# Substitutions in a minibinder against protein-L-isoaspartate O-methyltransferase

The target was protein-L-isoaspartate O-methyltransferase from Myxococcus xanthus.

Target sequence: MGDWGRADYLSRHGIKDARVLEAIARLNRADFVPEDLREEASADSPLPIGHGQTISQPYVVALMTEALQLQGDERVLEIGTGSGYQTALLSLLCREVYSVEIVPELAQSAREVLGRQGFENVSFREGDGSLGWPDQAPFDAILAAAAPPDVPLQLLSQLKPGGRMIIPVGPRGGTQQLLRIQRALRPGEVPQVESLLSVRFVPMTGQPLSQG

Starting binder sequence: MSIREKVKKLIEEYKELHEKSPKGWKDFPEYIKELEDLFEKGEFEKLLEEMIYYVGVHGKKYGDEEKAEELAKKIIEVFDEYMRQKQ

In silico complex, binder last:
Amino acid sequence: MGDWGRADYLSRHGIKDARVLEAIARLNRADFVPEDLREEASADSPLPIGHGQTISQPYVVALMTEALQLQGDERVLEIGTGSGYQTALLSLLCREVYSVEIVPELAQSAREVLGRQGFENVSFREGDGSLGWPDQAPFDAILAAAAPPDVPLQLLSQLKPGGRMIIPVGPRGGTQQLLRIQRALRPGEVPQVESLLSVRFVPMTGQPLSQG
Amino acid sequence: MSIREKVKKLIEEYKELHEKSPKGWKDFPEYIKELEDLFEKGEFEKLLEEMIYYVGVHGKKYGDEEKAEELAKKIIEVFDEYMRQKQ
């Protein structure tokens, strides 16, 4: 059970990391969507998964994962477990995934899907993803599959020196920028910040009140 | 000026950068509180390292990139001075 057609499609459309493509070929996106949408799982488009949430477009998932530059030994924080598809992809490419989901029903269903599929290097937490996972911090890499209005302080503080963060940032319901943030390895150096793509992710539903 | 006075001045410049930013950063009060807590504890090495990191993130996306780069250069100068004095 795999998806070599998707891997081939993504390779032709600009995804170059062979390890990412191979990991995608080992997954079946249909396993991560509601039963009534499984015939649509082959499309390169987002799909609804309930609770106002979506499974992201496969191209965007692959691009974000490639941009993390995983080598296989990382402890990765994922914000927005969602369907568990991105989670499963990360699980194949790093040492451990720590995944936070604010919607209880999605957190539970993703845990069940990943458990059935045999992914054992994933820890799950239900909670406000903008707070990260302090008890397990720091992380080599952080990937957010939900958009806050700006980069949360707690996520910046939980990223190791030399670490990478992929995060969509911008207004709810509007166009966000998918950022790659590379924290400097050495003290006294500025981070590298790059916008990869304009996107529209679901909001990182956390604290409703910010500074005014 | 002493290192302490220079660091205090940098924090005030960071507040000004945010106040003049067209988009603002809603979590900015938390960032400033953390820096001010470090200032009161005298942990200037950590303070300056974090401020370089925060200014770099803010300036690229939320603020005036040119002014953020100018502030980052000032922070680096004070960081280098502080590290020399610790030896």

The target site comprised a loop and helix spanning Asp150 to Leu159, strand residues Leu179, Ile181, Arg183 and Val193, and a loop from Pro187 to Pro191. Below, residues numbered up to 87 belong to the binder and higher numbers to the target.

All structures and outcomes here were model predictions, not experimental results. Each step was compared with the parent sequence, the best design up to that point.

## 1. Tyrosine 53 to glutamine

The predicted call for tyrosine 53 to glutamine was greatly reduced binding. Tyr53, in helix 3, had rested against target Leu156, Arg183 and Pro191 and hydrogen-bonded to the Leu156 backbone. Glutamine bonded to the Glu189 backbone instead and lost Pro191, suggesting that a flexible amide could not replace the ring.

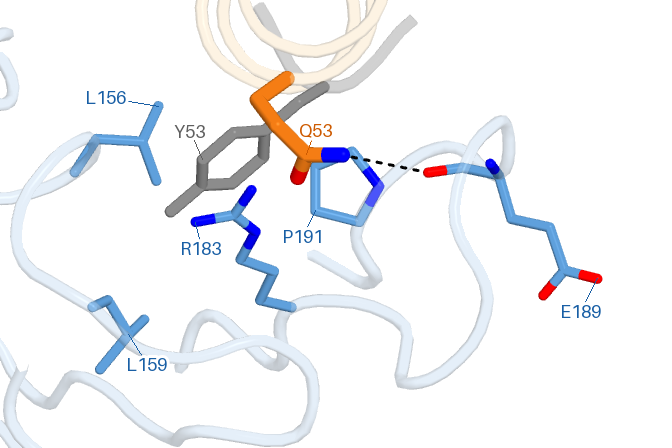
Tyrosine 53 (gray) to glutamine (orange), with target Leu156, Arg183, Glu189 and Pro191 (blue). Only one of the repeated predictions is pictured each time, with dashes for its possible hydrogen bonds; some don't hold up in repeat predictions, and the text doesn't count them.

## 2. Tyrosine 53 to leucine

The tyrosine 53 to leucine variant was predicted to bind far worse. Leucine retained Arg183 and Pro191 but lost both interactions with Leu156, and the binder shifted. Hydrophobicity alone apparently could not replace tyrosine's reach and hydroxyl.

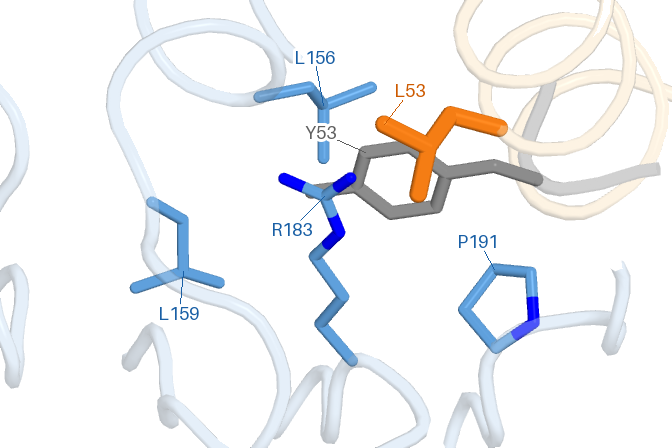
Tyrosine 53 to leucine, with target Leu156, Arg183 and Pro191.

## 3. Tyrosines 31 and 54 to leucine

Once tyrosines 31 and 54 became leucines, the modelled binder held the target far more loosely. Both rings, in helices 2 and 3 respectively, had touched Leu153 and Leu156. Leu31 kept only Leu153, losing a hydrogen bond to the Val151 backbone, while Leu54 kept only Leu156. Thinner coverage of these leucines may have mattered, but neither substitution was isolated.

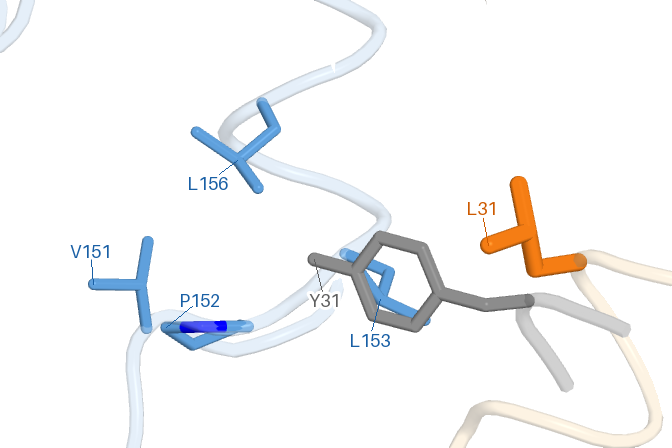
Tyrosine 31 to leucine, with target Val151, Leu153 and Leu156.

## 4. Tyrosine 31 to leucine, valine 57 to isoleucine, aspartate 64 to asparagine

With tyrosine 31 to leucine, valine 57 to isoleucine and aspartate 64 to asparagine included, the binder was expected to fall far short of the parent sequence. Leu31 again reached only Leu153. In helix 3, Ile57 traded Val151 for Val193, while loop position 64 had no lasting contact in either form. The binder shifted and Tyr53 lost its hydrogen bond to Leu156, a possible cause of the decline.

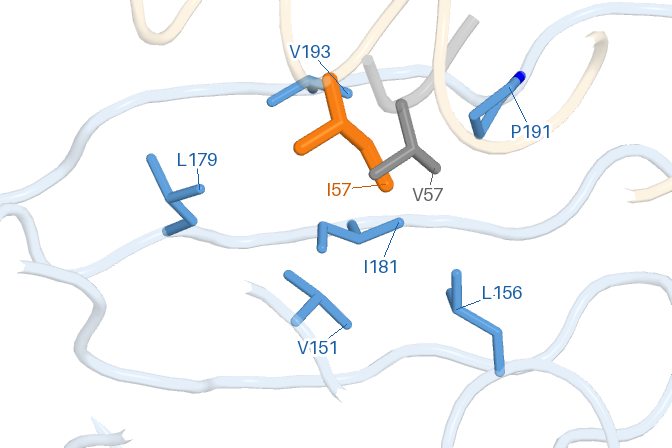
Valine 57 to isoleucine, with target Val151, Leu156, Ile181 and Val193.

## 5. Lysine 60 to leucine

Once lysine 60 to leucine was introduced, the computed interaction persisted essentially unaltered, and the substitution was not kept. Both side chains touched Val193 from helix 3, so the charge seemed dispensable.

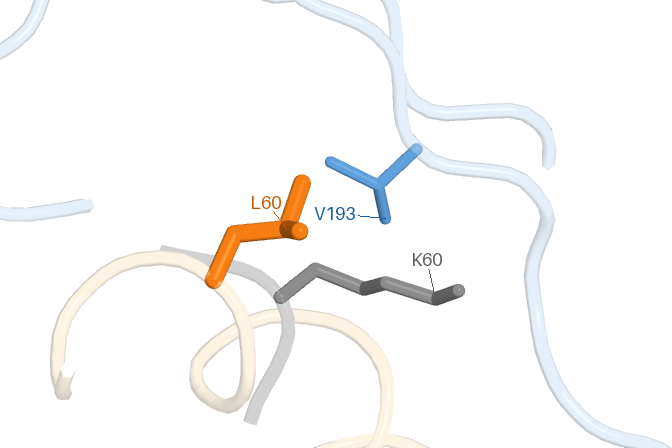
Lysine 60 to leucine, with target Val193.

## 6. Aspartate 27 to arginine

The predicted effect of aspartate 27 to arginine was strongly unfavorable. Loop residue Asp27 had sat near the like charge of target Asp150. Arginine formed a salt bridge and a backbone hydrogen bond with Asp150 and touched Pro152, while Trp25 stopped resting against Asp150. These mostly attractive changes did not explain the result.

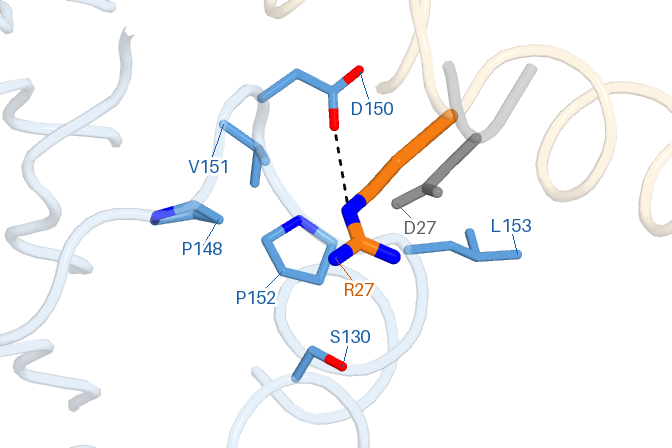
Aspartate 27 to arginine, with target Asp150 and Pro152.

## 7. Tyrosine 31 to leucine, glutamate 49 to aspartate, valine 57 to isoleucine

For tyrosine 31 to leucine, glutamate 49 to aspartate and valine 57 to isoleucine, the predicted call was slightly enhanced binding, and all three entered the parent sequence. Leu31 retained only Leu153, and Ile57 exchanged Val151 for Pro191 while keeping Leu156 and Ile181. Asp49, in helix 3, stayed against Pro187 and added a hydrogen bond to the Gly188 backbone. The contrast with step 4 suggested that the shorter acid suited this loop, although those variants also differed at position 64.

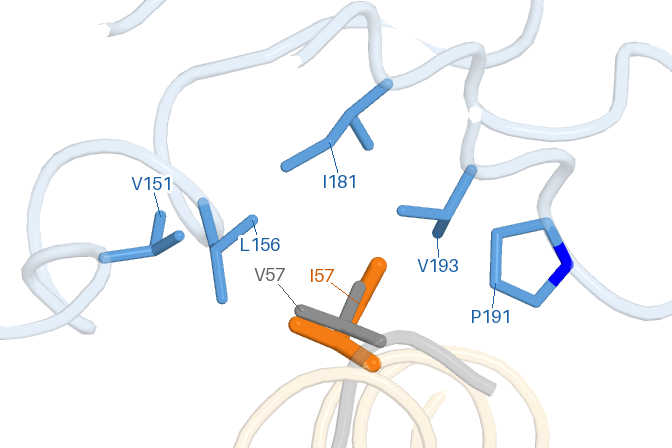
Valine 57 to isoleucine, with target Val151, Leu156, Ile181 and Pro191.

## 8. Alanine 72 to leucine, phenylalanine 79 to tyrosine

The variant combining alanine 72 to leucine and phenylalanine 79 to tyrosine was predicted to bind about the same and was set aside. In helix 4, Leu72 firmed up a marginal contact with Val190, and Tyr79 kept Pro187 and Gly188 while hydrogen-bonding to the Pro187 backbone. Losses elsewhere, including Trp25's bond to Val151, may have offset these additions.

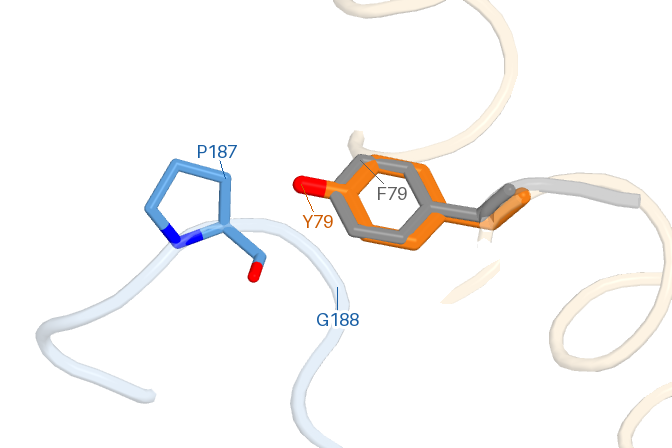
Phenylalanine 79 to tyrosine, with target Pro187 and Gly188.

## 9. Leucine 31 to aspartate

Once leucine 31 became aspartate, the modelled binder held the target much as before, and leucine stayed. Both residues touched Leu153. Tolerance of a charge suggested that leucine's hydrophobic contact contributed little here.

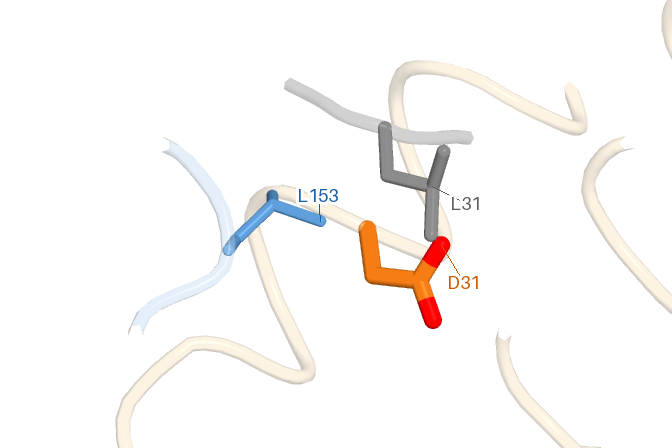
Leucine 31 to aspartate, with target Leu153.

## 10. Aspartate 27 to asparagine, phenylalanine 28 to leucine

With aspartate 27 to asparagine and phenylalanine 28 to leucine included, the binder was expected to underperform the parent sequence. Both original residues had only grazed the target. Asn27 settled against Leu153 and bonded to the Val151 backbone, while Leu28, in helix 2, made no lasting contact. Trp25 lost its own bond to Val151, and Lys61 lost Asp150 and Val151. Either this rearrangement or the missing ring could have been responsible.

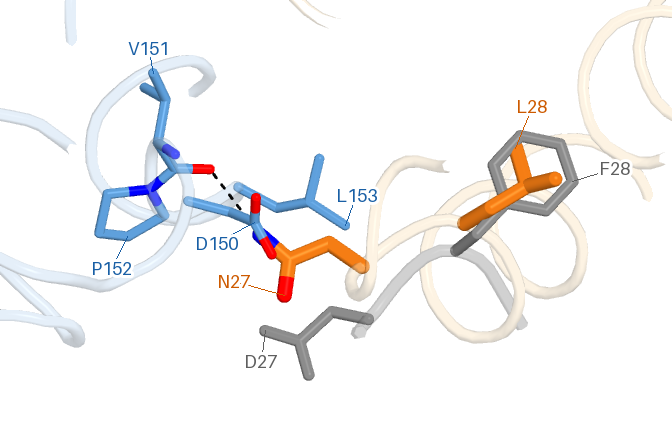
Aspartate 27 to asparagine and phenylalanine 28 to leucine, with the old binder overlaid on the new pose beside target Asp150 through Leu153.

## 11. Tryptophan 25 to phenylalanine

Once tryptophan 25 to phenylalanine was introduced, the computed interaction hardly changed, and tryptophan stayed. This loop position kept Leu156 but lost Leu153 and the hydrogen bond to the Val151 backbone. New contacts from Lys26 to Asp150 and Asp27 to Leu153 may have compensated.

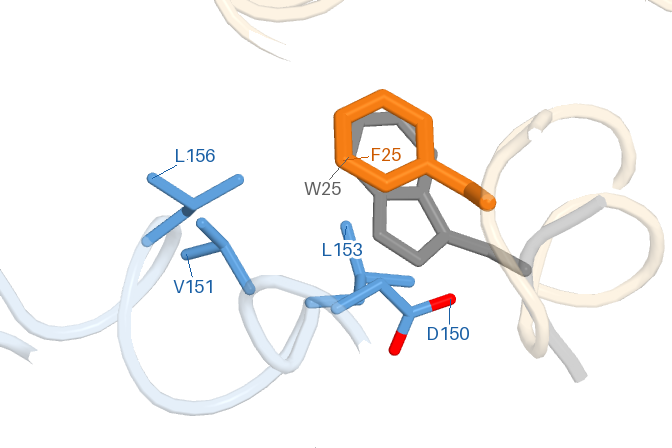
Tryptophan 25 to phenylalanine, with target Val151, Leu153 and Leu156.

## 12. Tyrosine 53 to aspartate, phenylalanine 79 to threonine

The predicted effect of tyrosine 53 to aspartate with phenylalanine 79 to threonine was strongly unfavorable. Asp53 formed a salt bridge with Arg183 but abandoned Leu156 and Pro191. Thr79 kept Pro187 without Gly188, and Trp25 lost its hold on Val151, Leu153 and Leu156. Steps 1 and 2 made the missing tyrosine a plausible cause, though its share could not be separated.

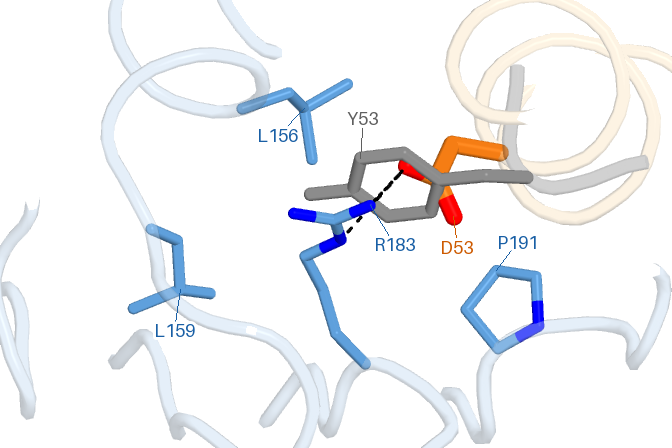
Tyrosine 53 to aspartate, with target Leu156, Arg183 and Pro191.

## 13. Glycine 24 to lysine, lysine 60 to alanine

For glycine 24 to lysine with lysine 60 to alanine, the predicted call was enhanced binding, and both were carried forward. Position 24 still only brushed Asp150, and Ala60 still met Val193. Lys26 gained a backbone hydrogen bond to Asp150, and Asp27 bonded to the Leu153 backbone, although Tyr54 lost Leu156. Replacing glycine may have steadied the loop, but neither substitution was tested alone.

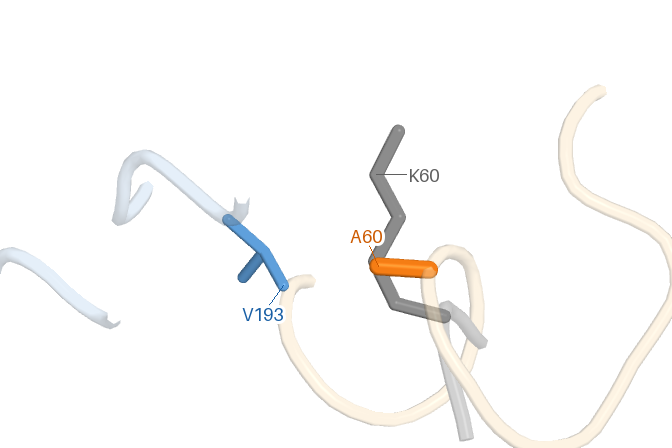
Lysine 60 to alanine, with target Val193.

## 14. Phenylalanine 39 to leucine

The phenylalanine 39 to leucine variant was predicted to bind slightly better and became the parent sequence. Neither residue at this helix 2 position consistently touched the target, and Tyr62 lost contact with Asp150. The contacts left the gain unexplained.

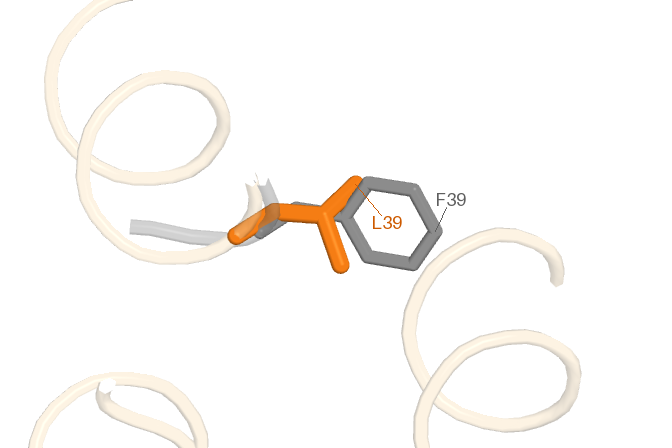
Phenylalanine 39 to leucine, with no target residue near enough to draw.

## 15. Lysine 61 to valine

Once lysine 61 became valine, the modelled binder held the target slightly more tightly, and the substitution was kept. This helix 3 position switched from target Val169 to Val151, and Tyr62 regained Asp150. A compact nonpolar side chain probably suited the hydrophobic surface at Val151.

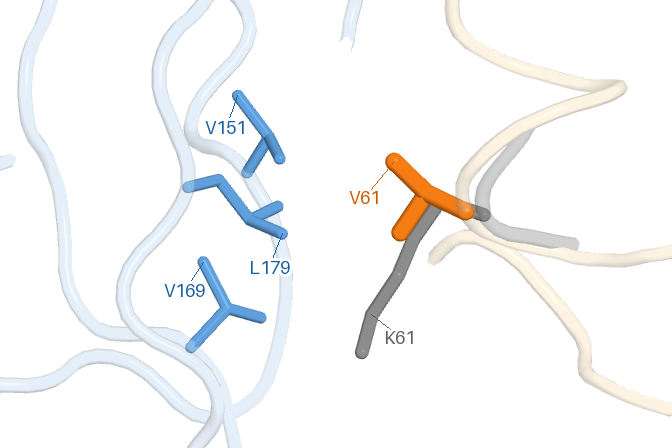
Lysine 61 to valine, with target Val151, Val169 and Leu179.

## 16. Glutamate 30 to valine

With glutamate 30 to valine included, the binder was expected to track the parent sequence closely, and glutamate stayed. Valine preserved this helix 2 contact with Leu153 but lost a hydrogen bond to Gln154, which apparently mattered little.

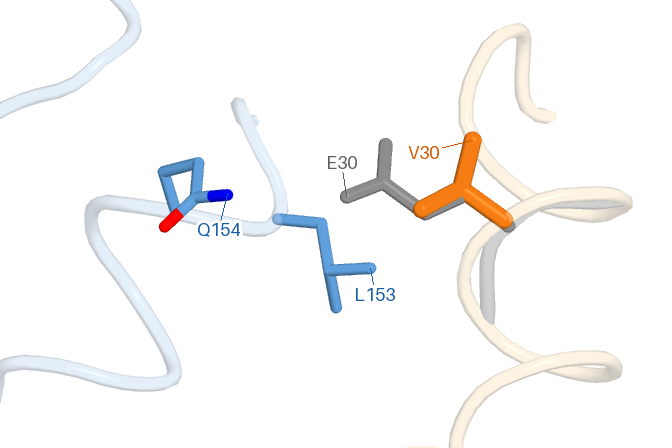
Glutamate 30 to valine, with target Leu153 and Gln154.

## The final design and what the target wanted

The best design came from step 15 and was predicted to bind far better than the start, with a confidently modelled interface. Its substituted residues were Lys24, Leu31, Leu39, Asp49, Ile57, Ala60 and Val61.

Final binder sequence: MSIREKVKKLIEEYKELHEKSPKKWKDFPELIKELEDLLEKGEFEKLLDEMIYYVGIHGAVYGDEEKAEELAKKIIEVFDEYMRQKQ

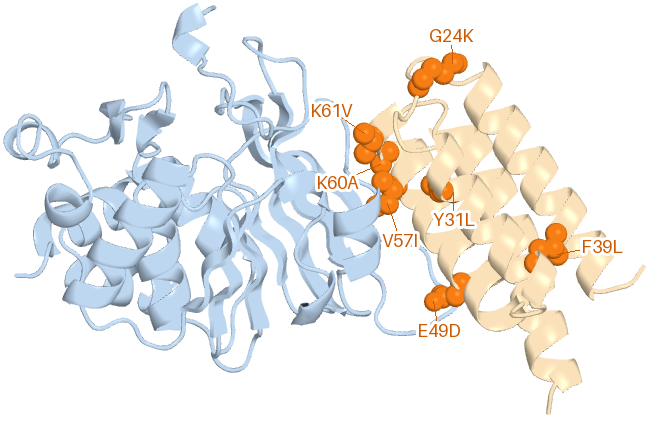
The final complex, with the target pale blue, the binder pale orange and side chains differing from the start as orange spheres.

The predictions favored an interface built on helix 3, with tyrosine at 53 lying against target Leu156, Arg183 and Pro191 and hydrogen-bonding to the Leu156 backbone. Nonpolar Ile57, Ala60 and Val61 covered the neighboring hydrophobic surface, and a short acid at 49 met Arg183 and the Gly188 backbone. Of those four, only Val61 was tested alone. Ile52 and Phe79 lined the target loop around Gly188, while Tyr54 covered Leu153.

The favored binder loop carried an aromatic residue at 25 against Leu156, with hydrogen bonds from Lys26 to Asp150 and Asp27 to Leu153. Positions 30 and 60 tolerated the nonpolar residues tried, and position 31 accepted aspartate in place of leucine. The predictions argued against replacing Tyr53, shrinking Tyr31 and Tyr54 together, pairing Asn27 with Leu28, or placing arginine at 27, even where a new salt bridge or hydrogen bond resulted.